Nanobody mutations against a Pseudomonas DUF2251 protein

The nanobody covers a surface of the Pseudomonas DUF2251 domain-containing protein where strands mix aliphatic side chains and tyrosines with acidic residues. The surrounding loops add aspartates, prolines and further nonpolar patches. All structures and binding effects described here are computed predictions, not measurements.

Target sequence: MPIYLAAESELTVGQALVLEAPAEEGSFIVVFEDDGDTGYFYALDTAAEDNPIHDALHIYNAADVTDGHKPSMVKIGWAVDHRKAVLLINDFPHAVFDFDAKQGYCRSGFPPQIGKGWSEGGHQWDDAALNLFA

Starting nanobody: QVQLVESGGGLVQPGGSLRLSCVDSRSTLSQNVSNWYRQAPGKERELVAALIGRVFTFYADSVKGRFTISRDNAKNTVYLQMRDLKPEDTAVYYCNLIDRDDLDEGPWGQGTQVTVSS

A model of the two together, with the target as the first chain:
């Protein structure tokens, strides 16, 4: 499925950054956040009556990143169906949300368990997730 | 065990301001998703504001520009600053604090009543 670039920013690991990427249609938003200590990728639904956050994926601990002082480029892409999103850092895929399957994938696989309804088998990376964008 | 205490509600005239507070009695703010909801009589509970992580905020359209969510980690307190209050803001307000790594809904507190009436 074709993808479009929804957001991009320069990233220096451990410097605060919020990069939002609402889908162009529907109520889904994905957000990358570096809060100074961690990098996280979130799946949100603005139509949710209770908790807007569906899933949260650990991307990195800032203290563990080598060469983090060097600027990187973070990008968020959406599939043209507005139901699959990918996080790229220096054009390498670090995380995927599939809103149809209610499943998140990240390289660390953390957290291993999540709340009800999303990612029931965990967040373990699977290269097959990239086929969503083929 | 989580015990949430909302406070700061009251009776206020239209155009007035209130600041709501939410304290987790366990004093451990590992929860990184902070939400404020409200429920008016006979209506469904609705999300009013969210603070996700330390920097991302979301607001319902009906309160955008008038309400501000914030967090003071030193006091283990989440705030909702409400300005330019309108009669349609009358509701019981609830906070909810969630760990981003678990996303399990915690228990709800009793809420704090906000009444906007001339």
């Amino acid at each position: 499925m074709p993808i479009y670039l929804a957001a991009e920013s320069e990233l220096t690991v451990g410097q605060a950054l919020v990069l939002e990427a609402p889908a162009e249609e529907g109520s889904f938003i994905v957000v990358f956040e570096d809060d100074g200590d961690t990098g996280y990728f979130y799946a949100l639904d603005t139509a949710a009556e209770d908790n807007p956050i569906h899933d949260a994926l650990h991307i990195y601990n800032a203290a563990d990143v080598t060469d983090g002082h060097k600027p990187s480029m973070v990008k968020i892409g959406w599939a043209v169906d507005h139901r699959k999103a990918v996080l790229l850092i220096n054009d390498f895929p670090h995380a995927v949300f599939d809103f149809d399957a209610k499943q998140g994938y990240c390289r660390s696989g953390f957290p291993p368990q999540i709340g009800k309804g999303w990612s029931e088998g965990g967040h373990q990376w699977d290269d097959a997730a990239l086929n969503l964008f083929a | 065990q989580v015990q949430l205490v909302e406070s700061g509600g009251g009776l206020v005239q239209p155009g007035g301001s209130l600041r709501l507070s939410c304290v987790d009695s366990r004093s451990t703010l590992s929860q990184n998703v902070s939400n404020w909801y409200r429920q008016a009589p006979g209506k469904e509970r609705e999300l009013v504001a969210a603070l996700i992580g330390r920097v991302f905020t979301f607001y319902a359209d009906s309160v955008k520009g008038r309400f501000t969510i914030s967090r003071d980690n030193a006091k283990n307190t989440v705030y909702l600053q409400m300005r330019d209050l309108k009669p349609e803001d009358t509701a019981v307000y609830y906070c909810n604090l969630i760990d981003r790594d678990d996303l399990d809904e915690g228990p709800w507190g009793q809420g704090t009543q906000v009444t906007v009436s001339s």

Numbering runs sequentially along each chain, without an antibody scheme. At the start, the binder's CDR2 loop lies across target Val18, Glu33 and Leu44, its CDR3 reaches target Tyr40, Tyr42 and Phe110, and its framework meets the target loop from Asp50 to Pro52. Each candidate is made from, and compared with, the best design so far.

R100M is expected to be a much weaker binder than the starting design. Binder Arg100, in CDR3, forms a salt bridge with target Asp35, hydrogen bonds to Thr38 and Tyr42, and lies against Tyr40 and Tyr42. Methionine cannot supply those polar interactions, but the candidate has no reliable pose, so the cause of the loss is uncertain.

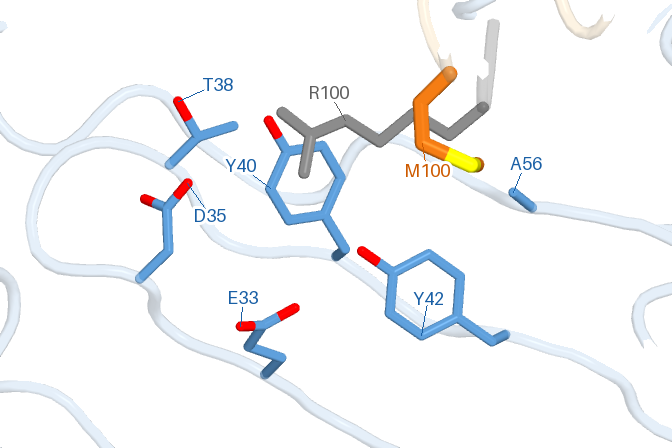
R100M is shown with the old side chain in gray, the new one in orange, and target residues including Asp35, Tyr40 and Tyr42 in blue. Each close-up shows one of several predicted models, with close polar atoms joined by dashes; the text goes by what most predictions agree on, which may be fewer bonds.

R100Y+D101Y is expected to reduce affinity sharply. Besides the arginine, it replaces binder Asp101, which hydrogen bonds to target Tyr40 and rests against Phe110 and Pro111. Adjacent aromatic rings may be hard to fit here, but no dependable complex emerges, and the two effects cannot be separated.

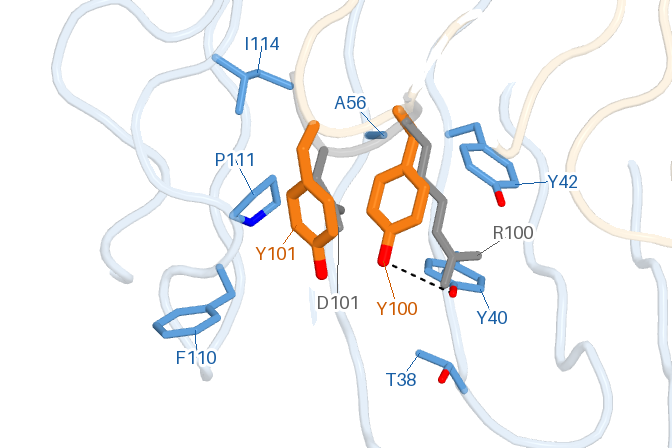
R100Y+D101Y is shown with target Tyr40, Tyr42, Phe110 and Pro111.

With N35Y+L103Q, a much weaker binder is expected. Binder Asn35 in CDR1 only grazes target Asn51 and Pro52, while binder Leu103 in CDR3 sits against target Ile53, Asp55 and Ile114. Added bulk at the first site or lost nonpolar contact at the second could be responsible, though the pose is too uncertain to tell.

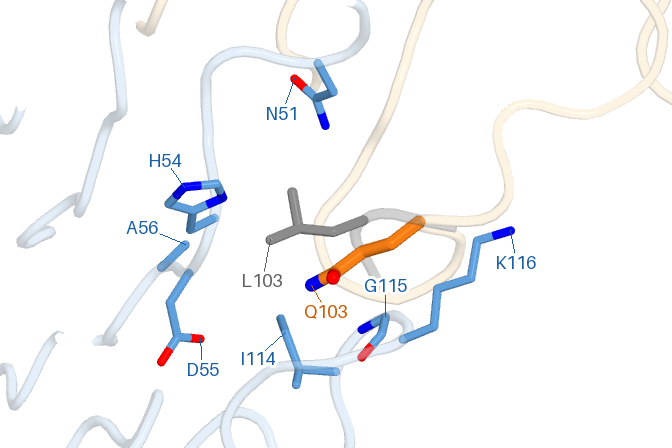
L103Q is laid onto the earlier design's pose, near target His54, Asp55 and Ile114.

F56Y is expected to enhance affinity and is carried forward. Binder Phe56 in CDR2 lies on target Val18, Glu20, Val31 and Leu44. Tyrosine keeps that packing and adds a hydrogen bond to Glu20, although binder Ile98 loses contact with target Asn51. A ring tipped with a hydroxyl probably suits this nonpolar patch with its acidic edge.

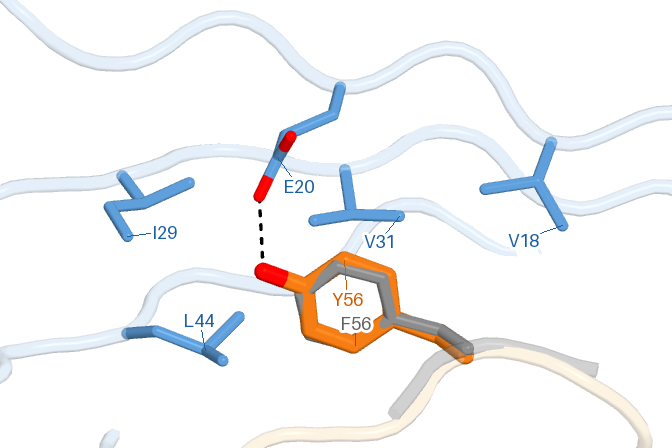
F56Y is shown with target Val18, Glu20, Val31 and Leu44.

R54K is expected to leave affinity about the same and is not kept. At this CDR2 position, arginine and lysine both contact target Asp35, form a salt bridge with Asp37 and bond to Glu33 through their backbone. A hydrogen bond to the backbone of Asp35 disappears, apparently at little cost.

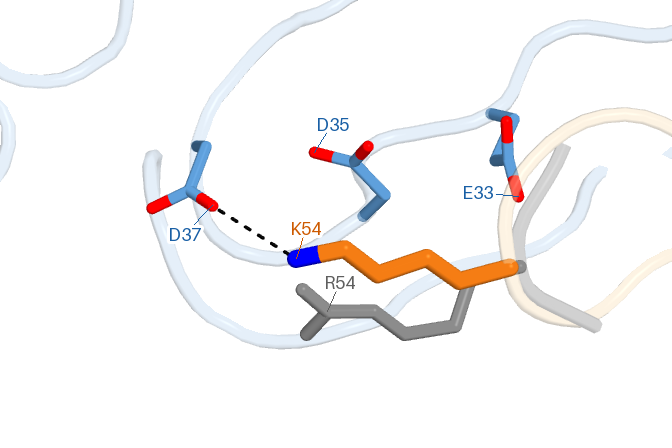
R54K is shown with target Glu33, Asp35 and Asp37.

V55L+D104N is expected to be a much stronger binder and becomes the best design so far. Binder Val55 in CDR2 touches target Val18, whereas leucine also reaches Ala16, Glu33 and Asp35, keeping the backbone hydrogen bond to Glu33. Binder residue 104 in CDR3 merely brushes the target before and after. Wider packing is a plausible explanation, but removing a negative charge near an acidic target may also help, and neither mutation is tested alone.

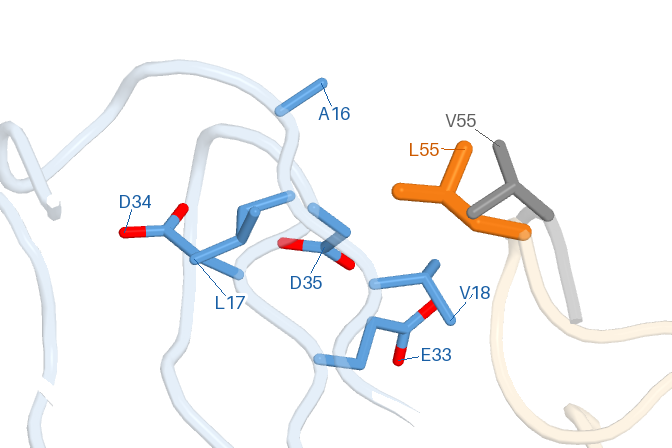
V55L is shown with target Ala16, Val18, Glu33 and Asp35.

R54K+R100S is expected to reduce affinity. Binder Lys54 gains salt bridges with target Asp35 and Asp37. Binder Arg100, which now pairs with target Glu33 and contacts Thr38, Tyr40 and Tyr42, gives way to a serine that scarcely reaches the target, and binder Asp101 loses its bond to Tyr40. Since R54K alone makes little difference, the short serine is the likelier cause.

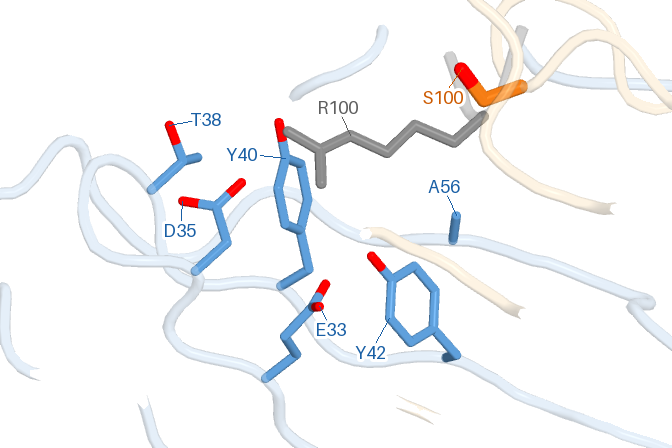
R100S is shown with target Glu33, Thr38, Tyr40 and Tyr42.

For R100L, little change in affinity is expected, and arginine stays. Leucine gives up the salt bridge and hydrogen bonds but still lies against target Tyr40 and Tyr42, and adds Ala56. Binder Asp101 switches its hydrogen bond from target Tyr40 to His58. Covering the tyrosines may therefore matter more than charge in this design. The contacts do not explain why methionine fares so differently in the starting design.

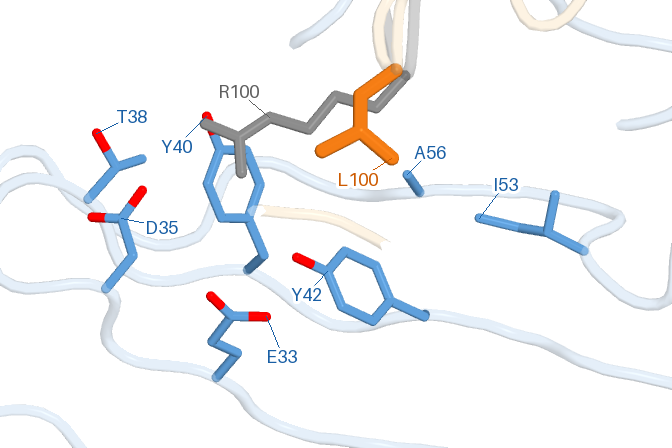
R100L is shown with target Tyr40, Tyr42 and Ala56.

I52K is expected to be a far weaker binder. Binder Ile52 in CDR2 nestles against target Tyr42, Leu44 and Ile53. With lysine, the nanobody adopts a different pose, placing that residue by target Tyr40, Phe110 and Pro111 with a hydrogen bond to His58. The original nonpolar site probably accommodates a charge poorly.

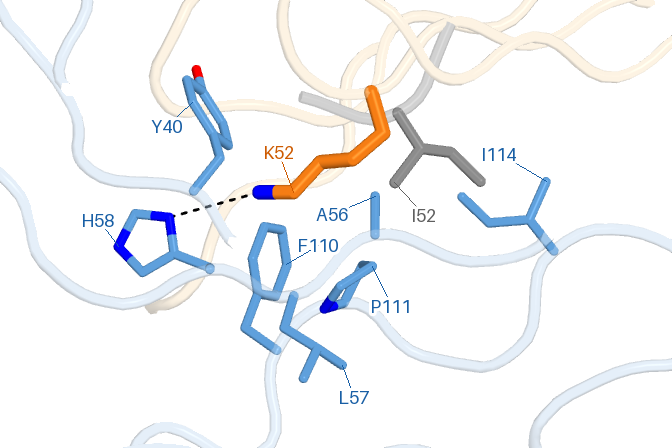
I52K is shown with the old binder laid onto the new pose, near target Tyr40, His58 and Phe110.

D102T+E105A is expected to enhance affinity, and both CDR3 mutations are kept. Binder residue 102 only skims target Gln113 and Ile114 in either form, and residue 105 has no steady partner. Elsewhere, binder Ile98 regains target Asn51, while some packing on target Ile53 and Asp55 is lost. These contacts do not explain the gain, which may come from reduced repulsion with the acidic target.

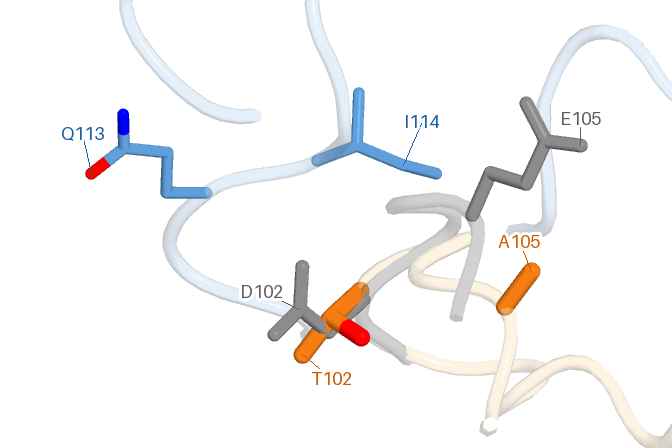
D102T+E105A is shown with target Gln113 and Ile114.

D101L is expected to reduce affinity greatly. Leucine preserves the contact of binder Asp101 with target Phe110 and Pro111 but cannot hydrogen bond to Tyr40. This suggests that a polar partner is important here, and that removing CDR3 acids is not helpful everywhere.

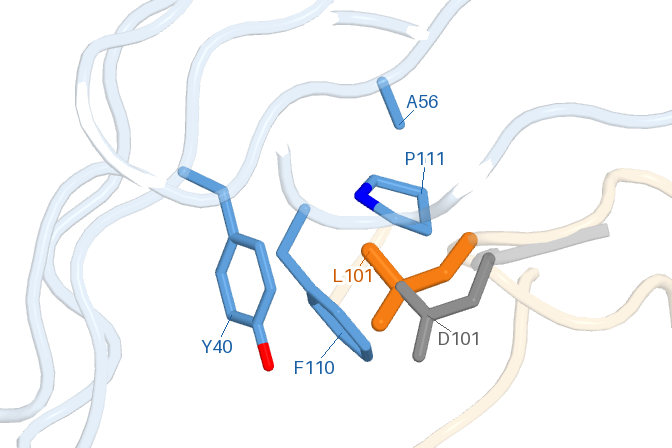
D101L is shown with target Tyr40, Phe110 and Pro111.

R100H+D101G is expected to give a much weaker binder. Histidine reproduces what binder Arg100 does at this stage, lying against target Tyr40 and Tyr42 and bonding to the latter. Glycine loses the aspartate's hold on target Tyr40, Phe110 and Pro111, and hydrogen bonds to target Asp50 and Asn51 also disappear. Given D101L, the missing aspartate is the likelier cause, though this pair does not isolate it.

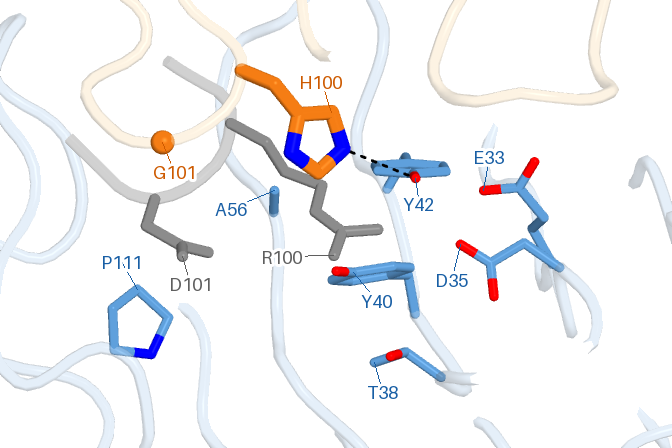
R100H+D101G is shown with target Tyr40, Tyr42 and Pro111.

V33T+Y56F is expected to reduce affinity steeply. Binder Thr33 in CDR1 settles against target Ile53, which valine only grazes, while binder Phe56 keeps the ring contacts but loses the hydrogen bond to target Glu20. Binder Asn35 and Tyr37 also lose their bonds to target Asn51. The result agrees with the earlier benefit of tyrosine, but V33T may share the blame.

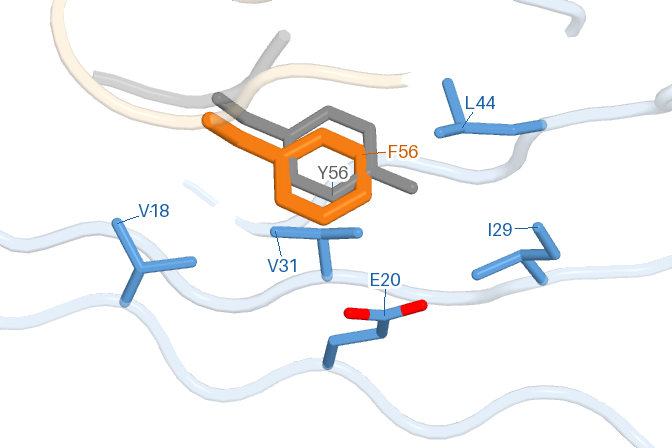
Y56F is shown with target Val18, Glu20, Val31 and Leu44.

L55Y+F58R is expected to bind about as well as the best design so far and is not kept. Binder Tyr55 retains target Ala16 and the backbone bond to Glu33, trading packing on Val18 and Glu33 for Asp35. Also in CDR2, Phe58 rests on target Thr46 and Pro52, whereas arginine lies against Leu44 and bonds to the backbone of Pro52. Both mutations may be tolerated, or their effects may cancel.

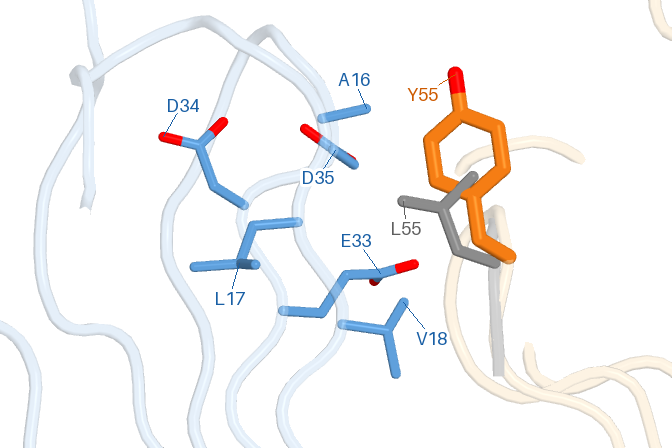
L55Y is shown with target Ala16, Val18, Glu33 and Asp35.

From G53L+L55T, a far weaker binder is expected. Binder Leu53 in CDR2 presses against target Glu33 and Tyr42, which glycine hardly meets, and binder Arg100 loses its bond to Tyr42. Binder Thr55 hydrogen bonds to target Glu33 but gives up leucine's packing on Ala16, Val18 and Glu33. Crowding at one site, lost nonpolar cover at the other, or both could account for this.

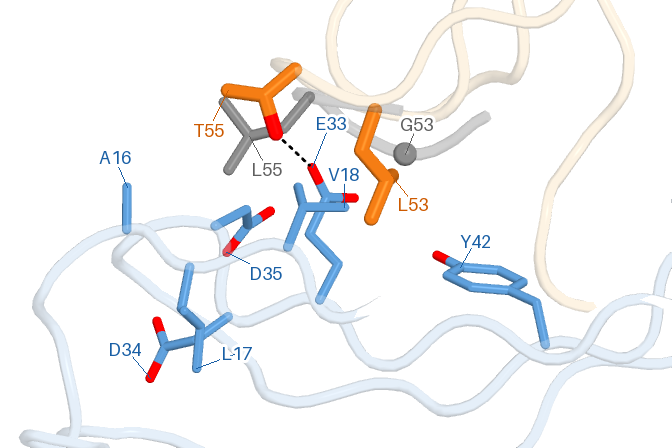
G53L+L55T is shown with target Ala16, Val18, Glu33 and Tyr42.

N35S is expected to have little effect on affinity, so asparagine stays. Binder Asn35 now hydrogen bonds to target Asn51, whereas serine leans on Pro52. Binder Tyr37 exchanges its hydrogen bonds to this target loop for packing on Glu49 and Asp50. The loop seems to accept more than one arrangement.

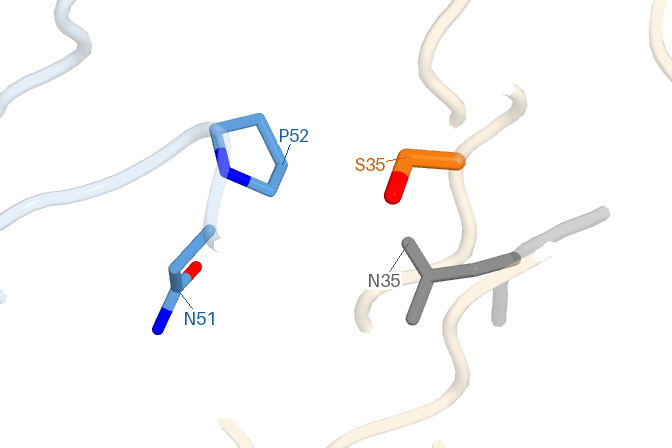
N35S is shown with target Asn51 and Pro52.

I52P+L55I is expected to reduce affinity. Binder Pro52 keeps target Tyr42 but trades Leu44 for Ile53, and binder Ile55 keeps target Ala16 and Val18 but no longer packs against Glu33. New backbone bonds from binder Gly53 and Tyr56 to Glu33 apparently do not compensate. Proline's rigidity or isoleucine's branching may alter the fit of CDR2.

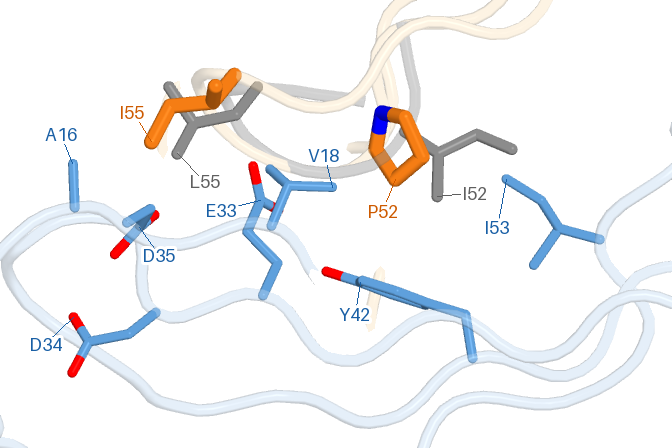
I52P+L55I is shown with target Val18, Glu33, Tyr42 and Ile53.

The best design overall carries V55L+F56Y+D102T+D104N+E105A. It is expected to be a much stronger binder than the starting nanobody, and its interface is predicted with confidence.

Final sequence: QVQLVESGGGLVQPGGSLRLSCVDSRSTLSQNVSNWYRQAPGKERELVAALIGRLYTFYADSVKGRFTISRDNAKNTVYLQMRDLKPEDTAVYYCNLIDRDTLNAGPWGQGTQVTVSS

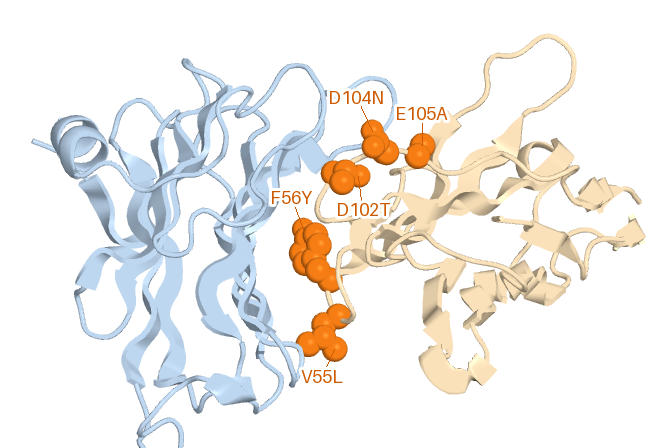
The whole final complex is shown with the target in pale blue, the binder in pale orange, and side chains that differ from the start as orange spheres.

The predictions favor a binder whose CDR2 covers the target's nonpolar strand surface while bonding to the acids beside it. That means a nonpolar residue such as Ile52 against target Tyr42 and Leu44, Leu55 over target Ala16 and Val18, and Tyr56 with its hydroxyl on target Glu20. Either arginine or lysine serves at binder position 54, near target Asp37, and the backbone at binder positions 54 and 55 holds target Glu33.

In CDR3, they favor Asp101 as a partner for target Tyr40, and arginine or, in an improved background, leucine at position 100 to cover target Tyr40 and Tyr42. Neutral residues at binder positions 102, 104 and 105 accompany the predicted gains, though none is tested alone. Binder Asn35, Tyr37, Leu47 and Phe58 meet the target loop around Asn51 and Pro52, with some apparent latitude at positions 35 and 58. The predictions argue against lysine at binder position 52, serine at 100, and loss of Asp101 or the Tyr56 hydroxyl. They also disfavor G53L+L55T, I52P+L55I and N35Y+L103Q, which can be judged only as pairs.